The target is protein takeout from Hemiptera.

Target sequence: MLPVRSSILFLCCAVISQVASAPNSPPAKLPKTFKRCKKLDPNLPDCLRTAVQGVIPEFVKGVPSLGVLPLDPLELKTLVIEQGDGPVSIKLDFKDLFIHGIASAVITSVTSNLKNYTINLTAELKKPIILDGMYNVHGKVLILPITGTGKCKLVLEGFRAKIGIKGKAITKNGIKYMEVQTFKFGLSTTKLRVKLENLFNGDKALGDNMNVFLNENWEDILKELQPGFEDSLSQAFLEISNRVFTKVPFDQIFLD

Starting nanobody, numbered sequentially along its chain: QVQLQESGGGLVQPGGSLRLSCAASGRLSDKYTMSWFRQAPGKEREFVAVASRDNSRSFYADSVQGRFTVSRDDAKNTVYLQMNSLKPEDTAVYYCAIWQPDEEKRARFYWGQGTQVTVSA

Predicted starting complex, target first:
Amino acid sequence: MLPVRSSILFLCCAVISQVASAPNSPPAKLPKTFKRCKKLDPNLPDCLRTAVQGVIPEFVKGVPSLGVLPLDPLELKTLVIEQGDGPVSIKLDFKDLFIHGIASAVITSVTSNLKNYTINLTAELKKPIILDGMYNVHGKVLILPITGTGKCKLVLEGFRAKIGIKGKAITKNGIKYMEVQTFKFGLSTTKLRVKLENLFNGDKALGDNMNVFLNENWEDILKELQPGFEDSLSQAFLEISNRVFTKVPFDQIFLD
Amino acid sequence: QVQLQESGGGLVQPGGSLRLSCAASGRLSDKYTMSWFRQAPGKEREFVAVASRDNSRSFYADSVQGRFTVSRDDAKNTVYLQMNSLKPEDTAVYYCAIWQPDEEKRARFYWGQGTQVTVSA
Repeated sequence: MLPVRSSILFLCCAVISQVASAPNSPPAKLPKTFKRCKKLDPNLPDCLRTAVQGVIPEFVKGVPSLGVLPLDPLELKTLVIEQGDGPVSIKLDFKDLFIHGIASAVITSVTSNLKNYTINLTAELKKPIILDGMYNVHGKVLILPITGTGKCKLVLEGFRAKIGIKGKAITKNGIKYMEVQTFKFGLSTTKLRVKLENLFNGDKALGDNMNVFLNENWEDILKELQPGFEDSLSQAFLEISNRVFTKVPFDQIFLD
Repeated sequence: QVQLQESGGGLVQPGGSLRLSCAASGRLSDKYTMSWFRQAPGKEREFVAVASRDNSRSFYADSVQGRFTVSRDDAKNTVYLQMNSLKPEDTAVYYCAIWQPDEEKRARFYWGQGTQVTVSA
């Protein structure tokens, strides 16, 4: 059995199908609409907040030159959460999961220590985050068994995101890039609603009762599952962010 | 208000059998389910089996699959647990439980007082 916090093995299956890029490609360019900020700007936090806000419409549609797929809906081919101990003890596999609503993000702050390659960002979403796709679950939620395979829909209202990025400098052909080493994703929500189809092999009474239970106890359940969910998303976002940072020269993103 | 009364526990040798029953009374919804849980000394209460009303399906914990059979008599609002090939690790207090919506359509879990099952080596 793999460690509870090790989602890397499951993510490798989703990422392996994406290996194709030529290593000698010329440096990529940011979209022309991206505002560029000077490293020593006394108003750097406001500049970065505005710049990040301004690129969201571009990244929502995807940026093929950087290998960035659309961010709304954002497709995650697989996402695995495995929680071993405690009141929630489950293995939850999502497949072909789509995250809707990222386009409504309002960036509330961006701070940085660019000498240490550190960036921290907060955002609030104007619209709910909606996840839909396929799920497979097996285990225990509080004291109740849960098992099922089918369609799922999750709606998170009042969604807020907190992102911490830490990287290091790398050099390719004499050009400096930032390589993201850690991507910490944190979330909060004021309400989560879930619908899991085909629970208990389609038993209607058990499935309906479990869906009601999940929605009535969503806060306690999310509290238990949240670290695993955040870790899995952090790994996915680390890979996505490095598609930009390792292809666009650091001094193109942050000006002297 | 839901009341649950378990019966049928006792002492049995390994490899033996017992049949538990649980009668439910009070406010029972169209969509209630009846289930069995157990709690061994020093351990958390764990799921054993469930029988649903809608399509007469049953679902078992892995540890009892193939040895235990849950069944239901809807006319008497009674659930049974036939326990075969009993092992010492099956020793526990067995609880009957109902899942159903309350008047506000919130899922609620109602418990019986439990019946002791002891499998002596």

All structures and changes in binding here are computed predictions, and none has been checked by measurement.

## Mutant 1: F59T

Following F59T, the complex shows impaired predicted binding. The binder's Phe59, in CDR2, rests against target Thr147 and Phe200. With threonine the binder has no reliable placement, perhaps because the short, polar side chain cannot cover the same surface. The starting sequence remains the working design.

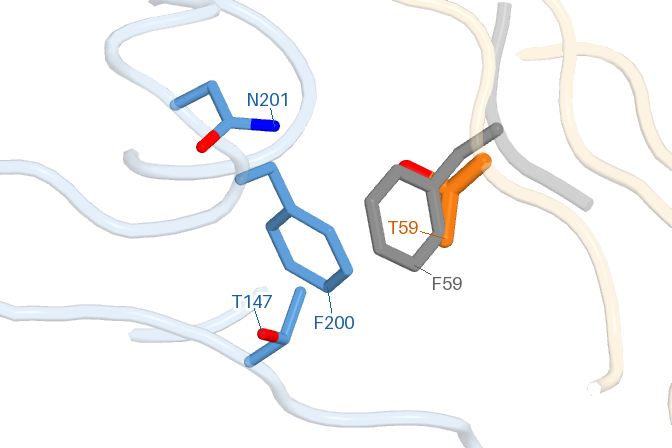
F59T beside target Thr147, Phe200 and Asn201, with the old side chain gray, the new one orange and target residues blue. Here and below, any dashes link polar atoms that lie close in one sampled model; a bond that most other predictions lack is treated as absent in the text.

## Mutant 2: S56F

What S56F does is leave predicted binding about as it was. Neither serine nor phenylalanine keeps a contact with the target from this CDR2 position, so the ring apparently has nothing to bury itself against. The substitution is not kept.

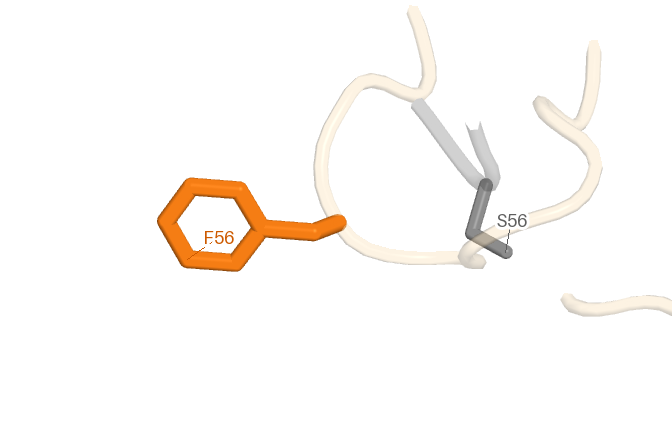
S56F, with the old binder laid onto the new pose and no target residue near enough to draw.

## Mutant 3: S52K

S52K is predicted to render the binder far less sticky toward the target. Ser52 in CDR2 hydrogen-bonds to target Asp203 and lies against Leu206. Lysine could in principle pair with the aspartate, but the modelled complex becomes uncertain, suggesting too little room for a long side chain. Ser52 stays.

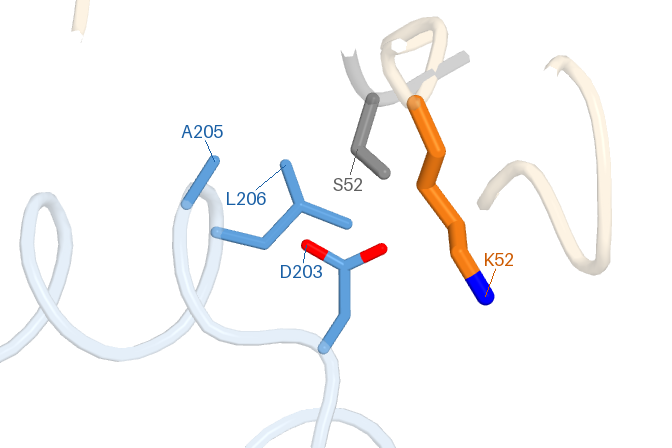
S52K with target Asp203, Ala205 and Leu206.

## Mutant 4: D54N

The D54N variant is expected to associate about as readily as the working design. Asp54 in CDR2 touches target Ala205 and hydrogen-bonds to its backbone. Asparagine holds no lasting contact, while a hydrogen bond appears between the backbone of binder Ala107 and target Glu216. The loss and gain may offset each other, and Asp54 is retained.

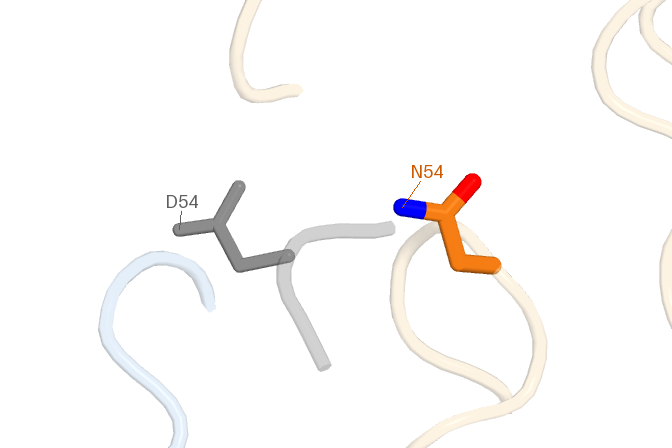
D54N, with the old binder laid onto the new pose and no target residue within drawing range.

## Mutant 5: K31H/V50F/F59S/W99Y

Variant K31H/V50F/F59S/W99Y gives a large predicted affinity loss. In the working design, the backbone of CDR1 Lys31 hydrogen-bonds to target Asn209, Val50 meets target Leu206, and Phe59 covers target Thr147 and Phe200. Trp99 in CDR3 spans target Leu144, Leu206, Asn209 and Met210. The mutant cannot be placed reliably. Disrupted hydrophobic packing is plausible, but no single substitution can be blamed, and all are dropped.

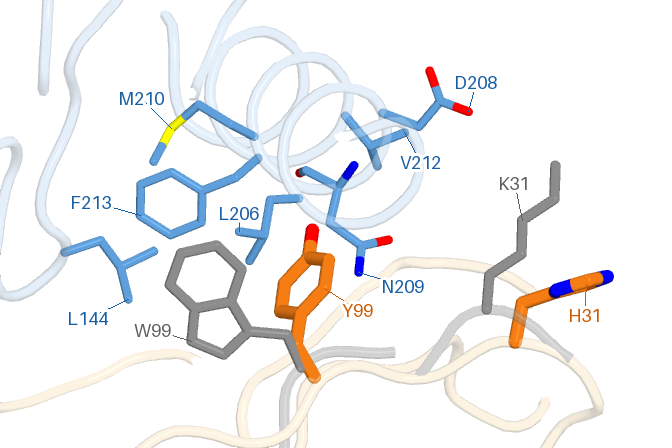
W99Y and K31H laid onto the earlier pose, with target residues including Leu144, Leu206, Asn209 and Met210.

## Mutant 6: P101I

The modelled interaction between the target and the P101I variant benefits. Pro101 in CDR3 only grazes target Asn209, whereas isoleucine lies along Asp208, Asn209 and Val212. Its branched hydrocarbon probably covers this helix face more fully. Elsewhere, binder Phe59 gains contact with target Leu206, and the Ala107 backbone hydrogen-bonds to target Glu216. This mutant becomes the working design.

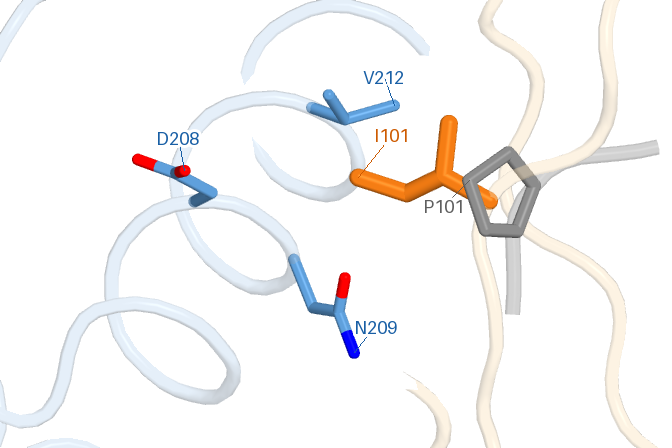
P101I with target Asp208, Asn209 and Val212.

## Mutant 7: T33D

Following T33D, computed binding is severely impaired. Thr33 in CDR1 sits against target Ala205 and Leu206, and with aspartate no dependable arrangement emerges. Burying a carboxylate against nonpolar side chains, near the target's acidic Asp203, is likely costly. Thr33 stays.

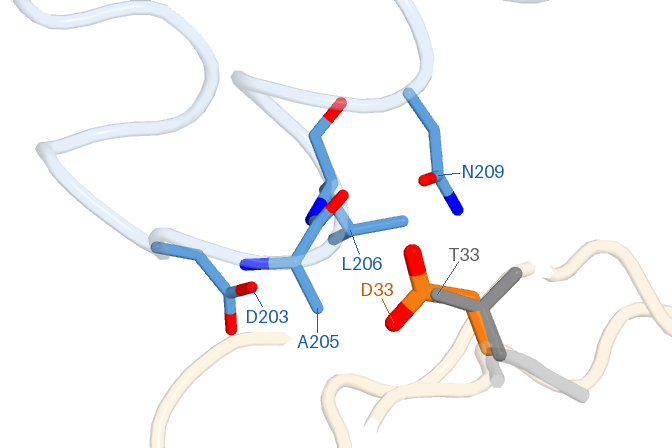
T33D laid onto the earlier pose, with target Asp203, Ala205, Leu206 and Asn209.

## Mutant 8: A107E

What A107E does is sharply reduce predicted binding. Ala107 in CDR3 hydrogen-bonds through its backbone to target Glu216. The mutant's placement is uncertain, but glutamate would bring a negative charge close to both Glu216 and the target's nonpolar Val212 and Phe213, a probable mismatch. It is discarded.

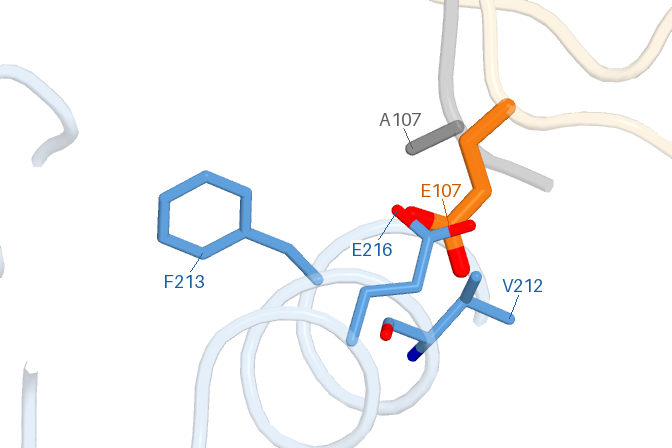
A107E laid onto the earlier pose, with target Val212, Phe213 and Glu216.

## Mutant 9: T33Y

T33Y is expected to make the binder much less sticky. Threonine's contacts with target Ala205 and Leu206 give way to a poorly defined complex, possibly because the ring is too bulky. Together with T33D, this suggests a site suited to a small, uncharged residue. The working design is unchanged.

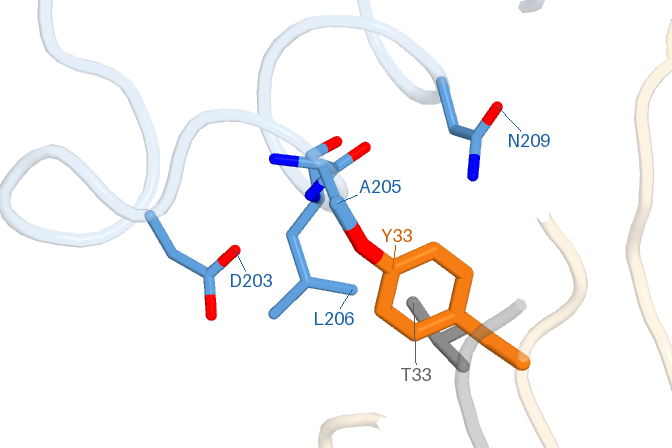
T33Y with target Asp203, Ala205, Leu206 and Asn209.

## Mutant 10: S52D/R57L/F59L/R106K

The S52D/R57L/F59L/R106K variant is predicted to associate far less readily than the working design. Beforehand, binder Ser52 brushes target Asp203, while Arg57 in CDR2 leans on that aspartate and hydrogen-bonds to the target's Asn201 backbone. Phe59 covers target Thr147, Phe200 and Leu206, and Arg106 in CDR3 skims target Val212 and Glu216.

No trustworthy bound structure results. Adding an acid and removing a base beside Asp203 may hurt, as may losing the aromatic ring, but these effects cannot be separated. The set is dropped.

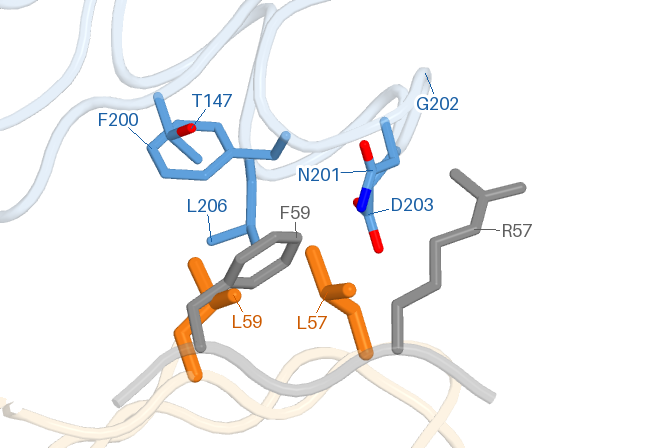
R57L and F59L with target residues including Thr147, Phe200, Asn201, Asp203 and Leu206.

## Mutant 11: I101Y

Variant I101Y brings a large loss in predicted affinity. Isoleucine fits against target Asp208, Asn209 and Val212, whereas tyrosine leaves the binder's position unresolved. The long, rigid ring with its polar hydroxyl may fit this helix face poorly. Ile101 is retained.

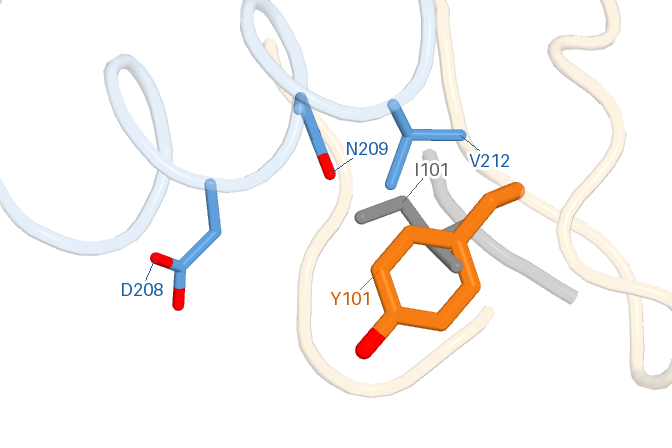
I101Y with target Asp208, Asn209 and Val212.

## Mutant 12: V50T

The computed interaction between the target and the V50T variant suffers. Both valine and threonine touch target Leu206 from this CDR2 position, so the contacts alone do not explain the result. Since the shapes are similar, the cost may come from setting a hydroxyl against leucine. Val50 stays.

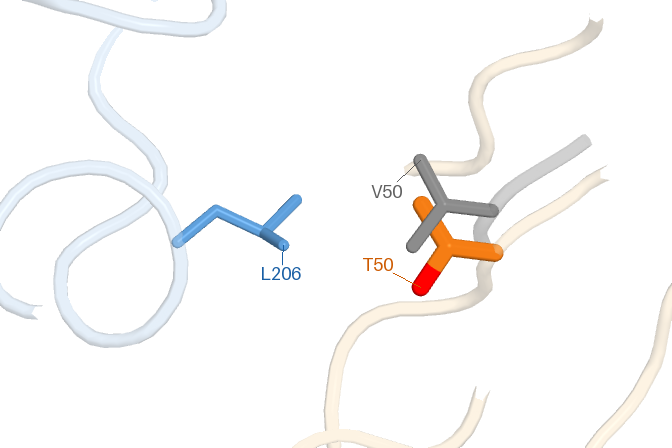
V50T with target Leu206.

## Mutant 13: F59G

Following F59G, the complex shows greatly impaired predicted binding. Glycine removes the side chain that bridges target Thr147, Phe200 and Leu206, and the binder is no longer placed with any certainty. Like F59T, this points to a need for hydrophobic bulk. Phe59 is kept.

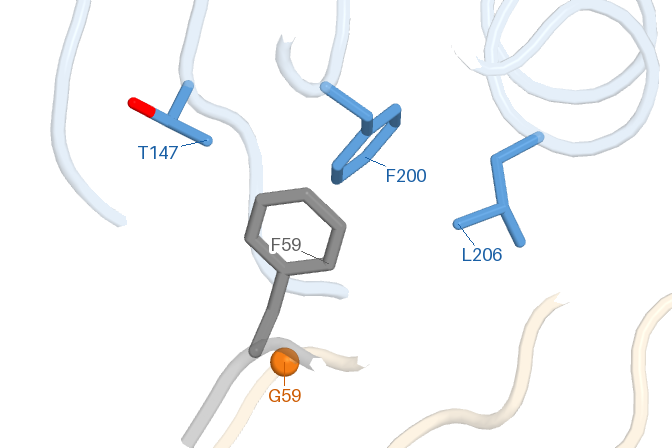
F59G with target Thr147, Phe200 and Leu206.

## Mutant 14: A107L

What A107L does is boost predicted binding. Leucine preserves the backbone hydrogen bond to target Glu216 and adds contact with Asn209 and Phe213. Nonpolar packing against the aromatic ring probably outweighs the loss of contact between binder Trp99 and target Met210. A107L joins P101I in the working design.

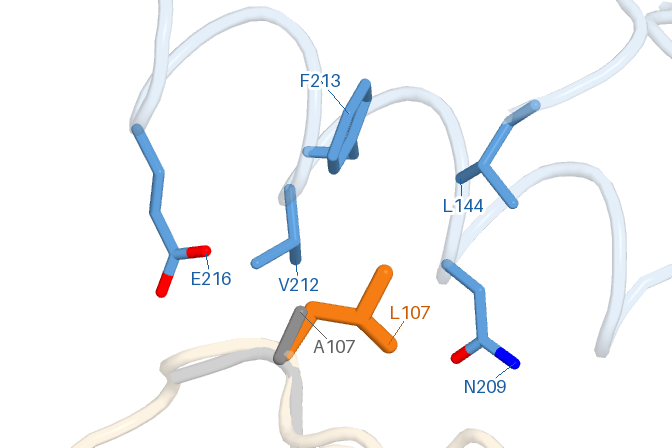
A107L with target Leu144, Asn209, Val212, Phe213 and Glu216.

## Mutant 15: N55K/R57E/I101F/L107T

N55K/R57E/I101F/L107T is predicted to render the binder less sticky. In CDR2, position 55 has no persistent contact before or after, and position 57 still only grazes target Asn201. Phe101 meets the same target residues as isoleucine. Thr107 keeps target Phe213 and the backbone bond to Glu216, and adds a side-chain hydrogen bond to Glu216, but loses Asn209.

Elsewhere, the binder's Lys31 backbone bonds to target Asn209 again, and Trp99 regains target Met210. Added hydrogen bonds thus do not guarantee improvement, and the contacts single out no cause. None of these substitutions is carried forward.

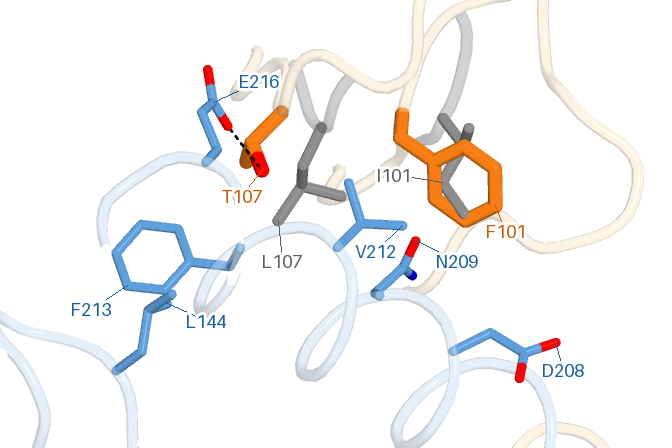
L107T and I101F with target residues including Asp208, Asn209, Val212, Phe213 and Glu216.

## Mutant 16: K31S/R57Q/R106K/F109I

The K31S/R57Q/R106K/F109I variant is expected to associate more readily than the working design. Ser31 removes a positive charge near target Lys204 and lightly touches Ala205 and Asn209. Where Arg57 only brushes target Asn201, glutamine rests against it and hydrogen-bonds to its backbone and side chain.

In CDR3, Lys106 settles against target Glu216, replacing arginine's glancing contacts with Val212 and Glu216. Ile109 keeps phenylalanine's contact with target Leu144 but gives up Phe213. Reduced repulsion and better polar pairing may both help, though no substitution is tested alone. The whole set enters the working design.

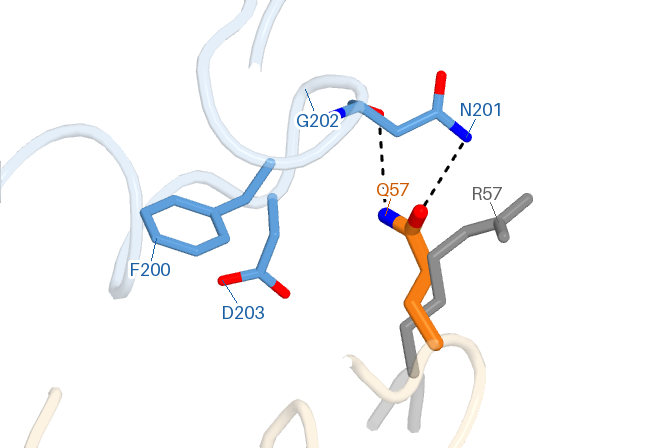
R57Q with target Phe200, Asn201, Gly202 and Asp203.

## Final design

The best design carries K31S/R57Q/P101I/R106K/A107L/F109I. It is predicted to bind far better than the starting nanobody, and its interface is modelled with confidence.

Final sequence: QVQLQESGGGLVQPGGSLRLSCAASGRLSDSYTMSWFRQAPGKEREFVAVASRDNSQSFYADSVQGRFTVSRDDAKNTVYLQMNSLKPEDTAVYYCAIWQIDEEKKLRIYWGQGTQVTVSA

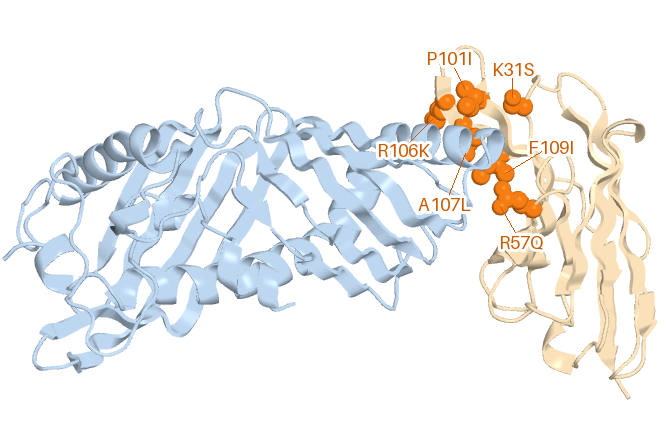
The whole final complex, with the target pale blue, the binder pale orange and side chains that differ from the start as orange spheres.

## What the target wants

The predictions favor hydrophobic coverage of the target's Ile143–Pro145 loop and its helical surface from Ala205 to Glu216. Binder Trp99 bridges the two. Framework Phe37, Arg45 and Trp111 meet target Ile143, Phe47 meets Pro145, and CDR3 Ile109 meets Leu144, although these positions are not tested individually.

Around target Leu206, the favored binder residues are small, neutral Thr33, nonpolar Val50 and aromatic Phe59, with compact Ser52 nearby. Further along the helix, aliphatic Ile101 and Leu107 each improve predicted binding as single substitutions. At the polar edges, Ser31, Gln57 and Lys106 are supported only as a group with Ile109. The substitutions tried at binder positions 54 and 56 make little difference.

The predictions disfavor acids at binder positions 33 and 107, tyrosine at 33 and 101, lysine at 52, a hydroxyl at 50 and small side chains at 59.